Designing a small binder for phosphopantetheine adenylyltransferase

A phenylalanine on an exposed strand marks this site, offering a binder both a backbone to pair with and an aromatic ring to lean against. It belongs to our target, phosphopantetheine adenylyltransferase from Betaproteobacteria, an enzyme of coenzyme A synthesis. Structures and outcomes here are computed rather than measured, so read every effect on binding as a prediction.

Here is the target: MIDKIIYPGSFDPITKGHEDIINQLQNLASVVIVAVAKDNDKNSLYSIDQRLNLLKELYQNHANIEVISYSGLTVDLAKKNNVSVIARGLRNEIDFAYERDLSDMNQKIDENIRTIFFQSDPALRSISSSLVRQLIHLNKDFSPFLSKKITNLINAWR

And here is the starting minibinder: MYSEELEKFLEKLDEKAREDVKEAYDIAMILQKLRGKPTTIIIPAKNKKGGVDVVKVDIEITSDGKRLKVRITLDDGEEIKILEIEVPR

Computed backbone of the complex, before any changes:
């Protein structure tokens, strides 16, 4: 059992793929810190407050899940929170060469902080936030890709 | 407890790589055991030469649901080593 894991991302919005990875992390760590990036907020579909609200609605009753926002480098966030493991999701078609690119910076900054990559359930691997955002912009059905609670919250904002 | 096939694979590795493969395998097996689902994890780890080894563990469940197909891939930047085994669920 790992003490703490940080799962950083934009979560714009949080998808079933993200939720599956969070579920995996809950089985590995005593505390899961879901960290929402504030960087590039002007280019996101939803504001930082909206994205945090979605995550808090999902996880407020999970004592071992913390939802925070952050700016800057994830390795600095990990140091600040005394966390040695950063979790990232794997994207479709990523090979070992691309995975090395994702990890090289962490190696140079602090050898005690590492990234572990997780794939979502095969049924969920095609889900991407960018596809979901496109469906929302086009006013098309996005509900297959988001949990029911998230779908309802997003529809209430419209 | 590791299978005989896994133990033989580990013996061929230097100590650092052996530790990395063991960790990746153990994490993937824990996740599969607790969730009962196909599992893939990748752990990059610093090697002795200052580069990065990448260990990938893929676990699939056989069609009868009684065994696991495990694929372990180690890429040290110069060569790729692969072990494929089946173990009881």

The binder lays its first strand alongside the target strand carrying that phenylalanine, Phe117. Its second helix covers target Gln24 and Leu28, and its second strand reaches target Phe96 and Arg100. Every swap is in the binder, and each design builds on the running best, initially this sequence.

We begin with T40N/D76E, which underperforms in silico by a wide margin. On the first strand, binder Asn40 keeps threonine's backbone pairing with target Gln119 but trades a further hydrogen bond there for one to Arg125. The loop swap at 76 gives up a faint contact with target Arg100. Packing against target Leu90, Ser103 and Pro122 also disappears, suggesting a less snug fit.

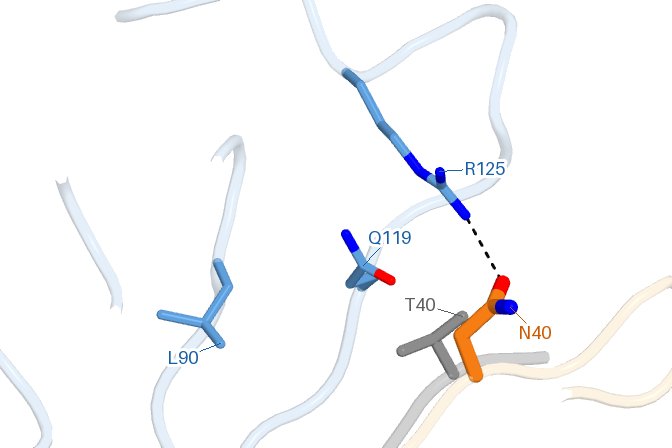
T40N near target Gln119 and Arg125, with the old side chain gray, the new one orange and target residues blue. The close-ups each come from a single predicted structure, whose polar contacts are dashed; a bond that most other predictions lack is treated as absent in the text.

I27Y/R35L ties with the start in silico and is set aside. In the binder's helix, Tyr27 reaches beyond target Leu28 to Ile2 and Ile116, while Leu35 loses arginine's salt bridge to target Asp20 and hydrogen bond to Asn23. Gain and loss may cancel.

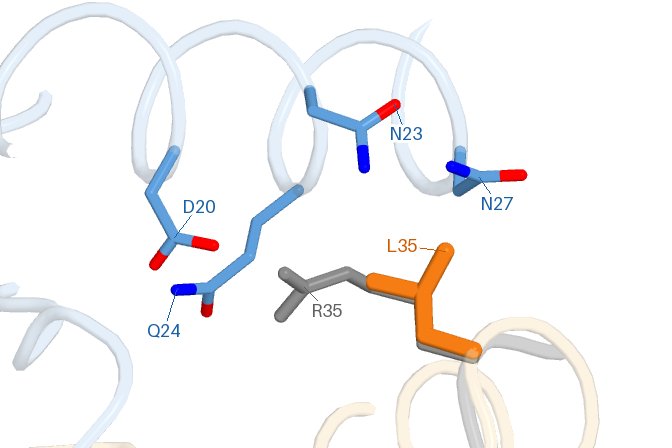
R35L beside target Asp20, Asn23 and Gln24.

Next, L34A/P44Q outperforms the start in silico and becomes the running best. Binder Ala34 still meets target Asn27. Proline at 44 rested against target Ser103 and Phe117; glutamine instead hydrogen bonds to Gln107 and the backbones of Arg100 and Thr115. Proline lacks the backbone NH used in strand pairing, so replacing it plausibly helps, though the swaps are not tested separately.

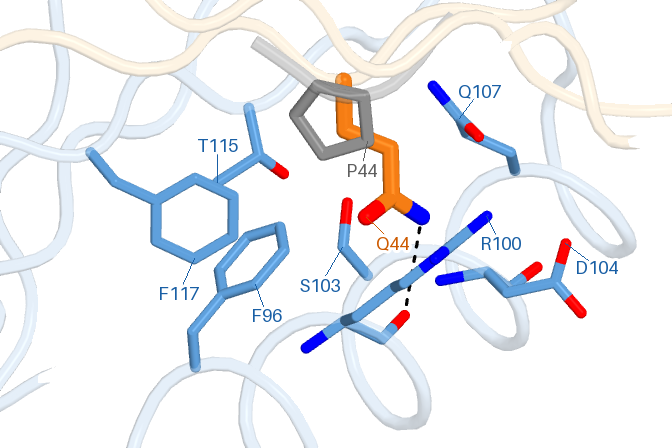
P44Q among target Arg100, Gln107 and Thr115.

With I27Y/I41V/I43Y, the design underperforms the running best in silico. Both tyrosines broaden their contacts, but shortening binder Ile41 to valine loses target Phe118. Extra contact nearby may not repay that hydrophobic loss.

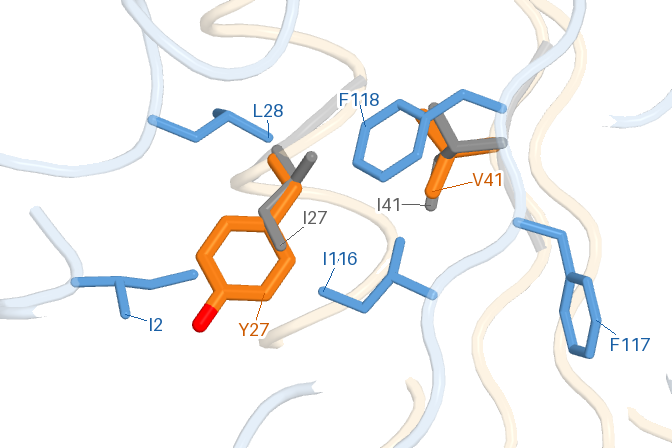
I27Y/I41V near target Leu28, Ile116 and Phe118.

R35P/K46E/K56L underperforms badly in silico. Binder Arg35 and Lys56 had salt bridges to target Asp20 and Glu93, respectively, but the new complex cannot be placed reliably, so there are no contacts to compare. Proline may disrupt the helix, and glutamate may repel target Glu111.

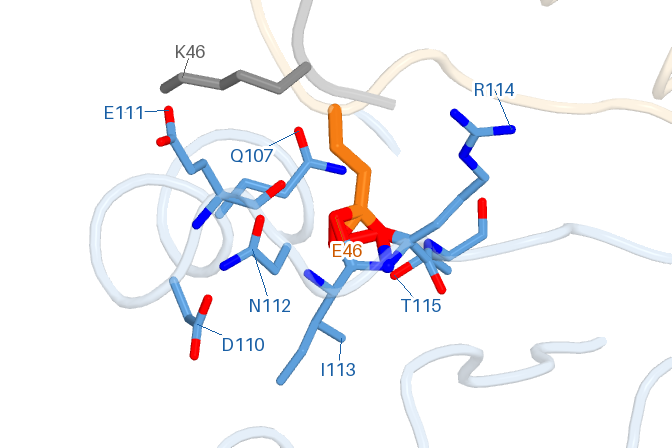
K46E with target Gln107, Glu111 and Arg114.

For R35K/T40Y/K46Q, the result in silico is a draw, and the running best stays. Binder Lys35 loses the bridge to target Asp20, Tyr40 touches target Gln119 without hydrogen bonding, and Gln46 meets target Arg114. The lost polar links appear dispensable in this combination.

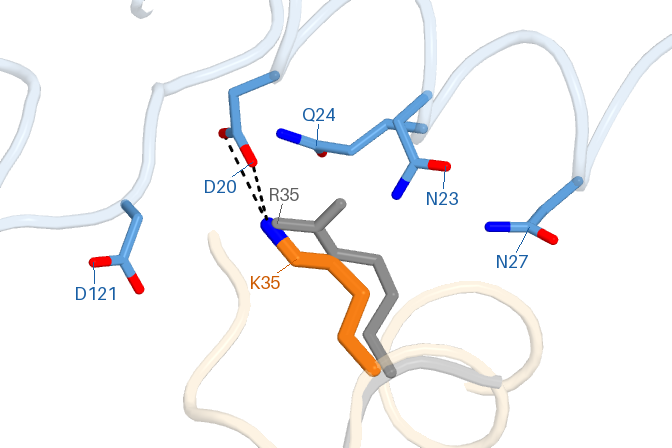
R35K near target Asp20, Asn23 and Gln24.

Now take I27L/I41F/Q44Y, which heavily underperforms in silico. Each new side chain touches more of the target, and binder Tyr44 even hydrogen bonds to target Asp104. Yet hydrogen bonds to target Arg100, Gln107 and Asn23 go. Perhaps the rings crowd the paired strands; more contact need not mean a better fit.

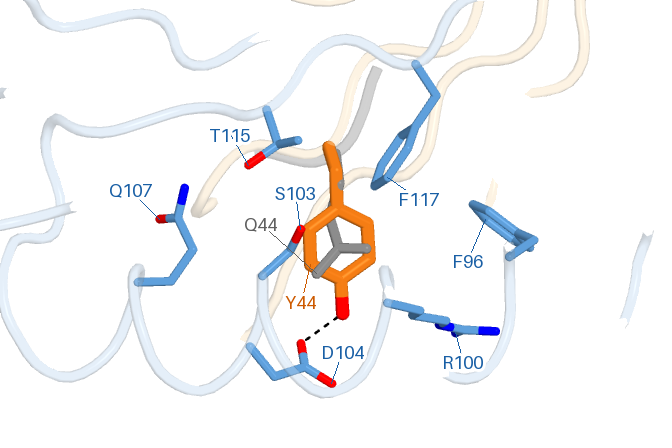
Q44Y among target Arg100, Asp104 and Phe117.

D20L/T40L/V54I outperforms the running best in silico and is carried forward. Binder Leu40 lies against target Gln119 without threonine's hydrogen bonds, Ile54 brings a larger hydrophobic group to target Phe96 and Arg100, and Leu20, in the helix, just grazes target Arg114. Better nonpolar packing is a reasonable reading, but no single swap can claim the credit.

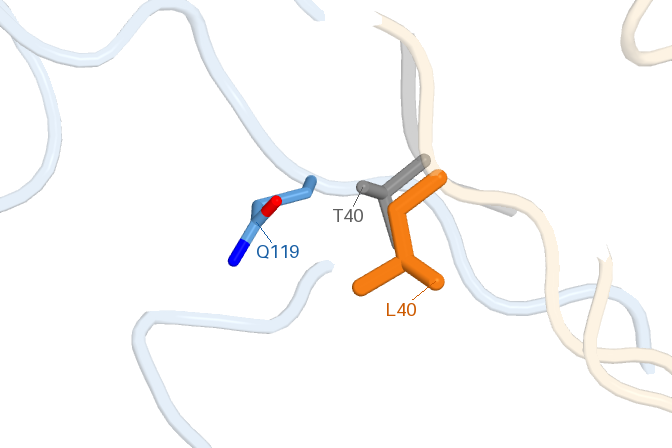
T40L beside target Gln119.

Little changes in silico with I42V/K46A, so it is not kept. Binder Val42 preserves isoleucine's contacts with target Phe96 and Phe117, including the backbone pairing, and Ala46 still touches target Glu111. Both positions seem to tolerate trimming.

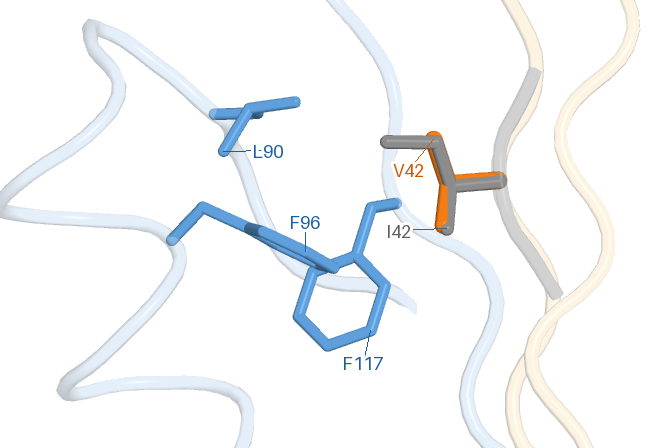
I42V near target Leu90, Phe96 and Phe117.

The pair Q44W/V52Y underperforms in silico. On the second strand, binder Tyr52 makes fuller contact with target Asp104 and Gln107 than valine did. Binder Trp44 stays paired with target Thr115 but loses glutamine's other hydrogen bonds. Large rings may suit this polar patch poorly.

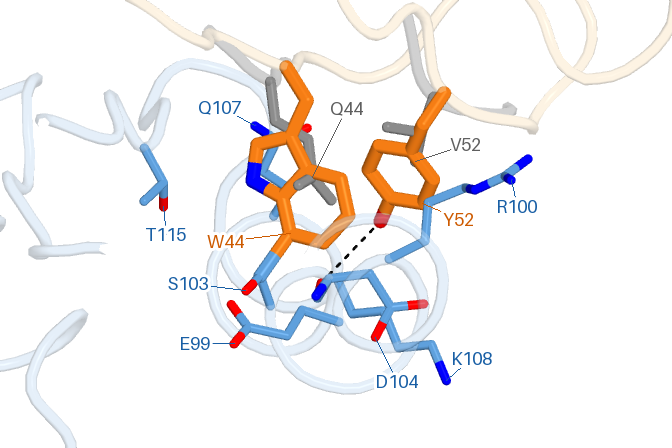
Q44W/V52Y facing target Arg100, Asp104 and Gln107.

L31W/K37D/Q44Y also underperforms in silico. Binder Trp31 retains leucine's contacts and adds a hydrogen bond to the backbone of target Gln119. But loop position 37 now presents a negative charge to target Asp121, its former salt-bridge partner. That repulsion, the ring at 44, or both could be responsible.

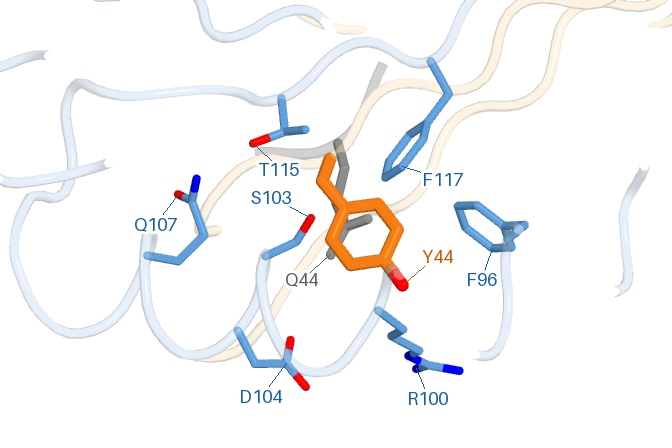
Q44Y with target Arg100, Thr115 and Phe117.

When the swaps are K37E/L40A, the design underperforms in silico. Again an acid faces target Asp121, while binder Ala40 scarcely reaches target Gln119. Charge repulsion fits this design and the previous one, although neither isolates it.

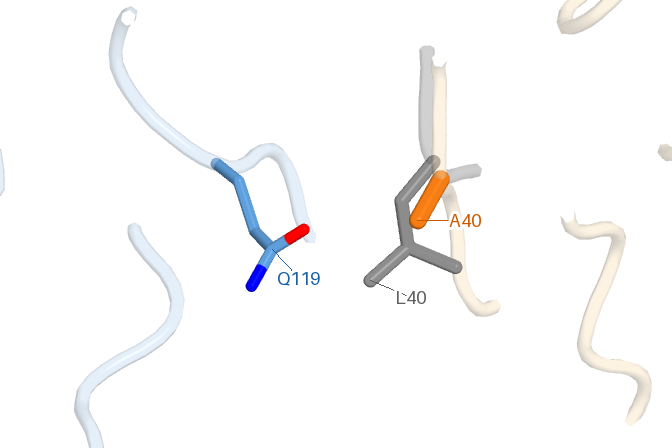
L40A beside target Gln119.

Then comes I30M/A34V/I42P, which underperforms the running best in silico. In the helix, binder Met30 adds contact with target Asn27, which Val34 only brushes. Binder Pro42 keeps a backbone hydrogen bond with target Phe117 but exchanges Phe96 for Leu90. Losing that ring, or constraining the strand, may be the cost.

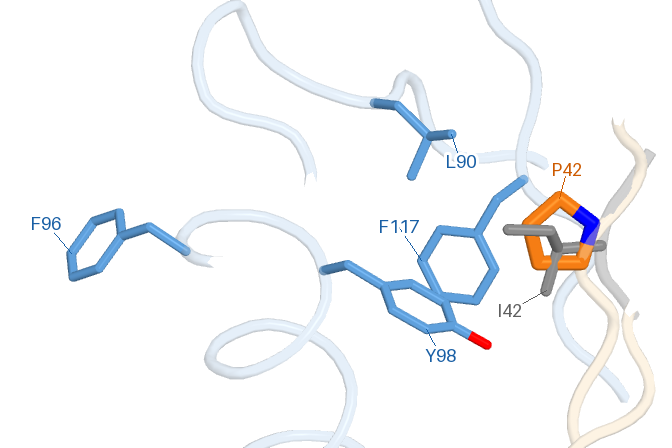
I42P among target Leu90, Phe96 and Phe117.

Q44N/I80T underperforms sharply in silico. Binder Asn44, one carbon shorter than glutamine, stays paired with target Thr115 and touches Phe117, but loses Arg100, Asp104 and Gln107. Position 80, on the binder's fourth strand, has no lasting target contact either way, though threonine there could weaken the fold.

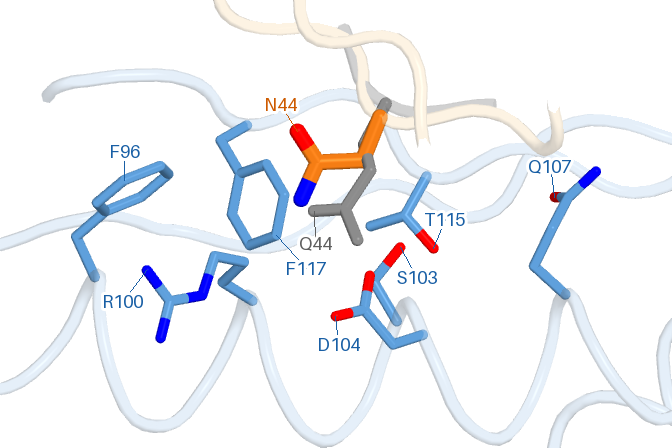
Q44N near target Arg100, Asp104 and Thr115.

T39V/Q44E/D53Y comes out level in silico, leaving the running best in place. Binder positions 39 and 53 stay off the interface, and Glu44 retains only the backbone pairing with target Thr115. So lost hydrogen bonds alone cannot explain the earlier setbacks involving 44. Glutamate shares glutamine's length and shape, which may matter more, but the contacts do not settle it.

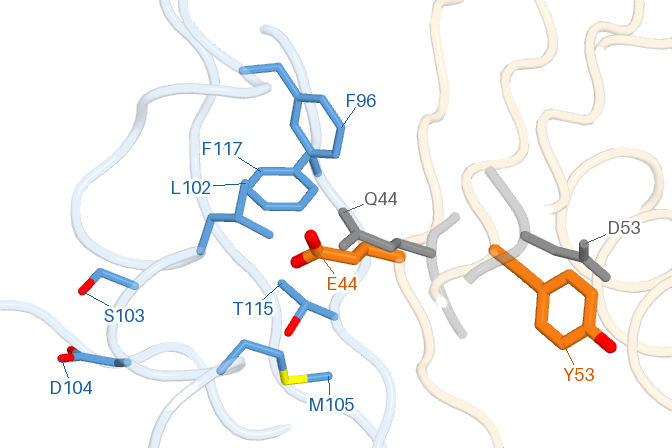
Q44E/D53Y with target Ser103, Asp104 and Thr115.

With A34L/V52N/I59V, the design outperforms the running best in silico and replaces it. Binder Asn52 hydrogen bonds to target Asp104 and Gln107, which valine only skimmed, and the restored Leu34 rests against target Asn27. Binder Ala45 takes over a backbone bond to target Gln107 from Gln44, while Val59 stays off the interface. An amide plausibly suits this polar patch, though the swaps share the credit.

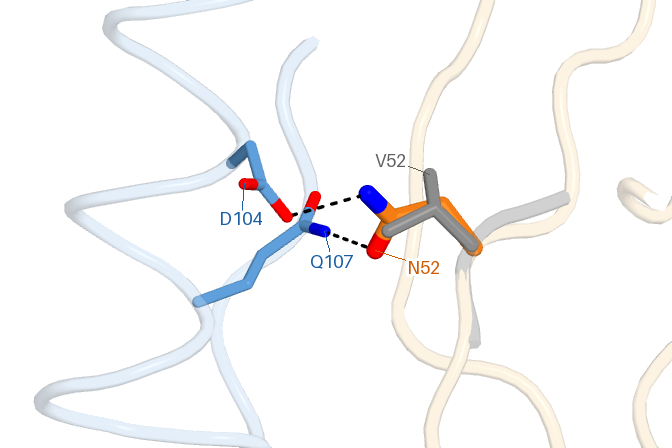
V52N facing target Asp104 and Gln107.

That design is the overall best, and it far outperforms the start in silico, with a confidently predicted interface. It carries D20L/T40L/P44Q/V52N/V54I/I59V, position 34 having returned to leucine.

Its sequence is: MYSEELEKFLEKLDEKARELVKEAYDIAMILQKLRGKPTLIIIQAKNKKGGNDIVKVDVEITSDGKRLKVRITLDDGEEIKILEIEVPR

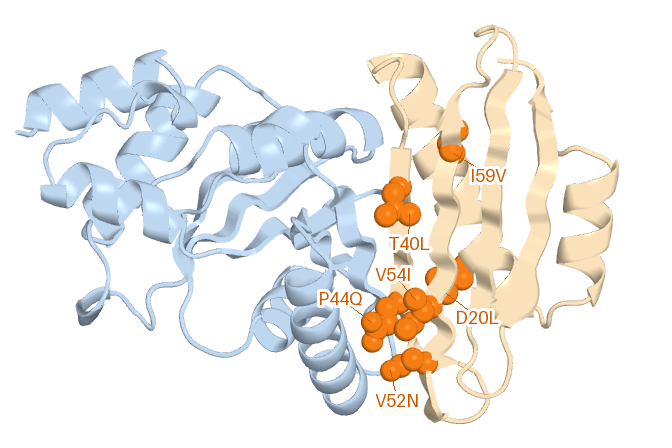
The whole final complex, with the target pale blue, the binder pale orange and side chains that differ from the start as orange spheres.

So what does this target want? The predictions favor a binder strand that pairs with target Phe117 and Thr115 through positions 42 and 44. Along it they favor aliphatic side chains: leucine at 40 against target Gln119, isoleucines at 41 and 43 against target Phe118 and Ile116, and isoleucine or valine at 42. Position 44 suits glutamine, with glutamate tolerated.

On one side, they favor binder Ile27, Ile30 and Leu31 covering target Leu28, with Leu34 at target Asn27 and Lys37 opposite target Asp121. On the other, they favor hydrophobic Ile54 against target Phe96 and Arg100, and polar Asn52 facing target Asp104 and Gln107. The salt bridge from binder Arg35 appears negotiable. Bearing in mind that the swaps always come in groups, the predictions argue against acids at 37, alanine or asparagine at 40, aromatic rings or asparagine at 44, and proline within the contacting helix or strand.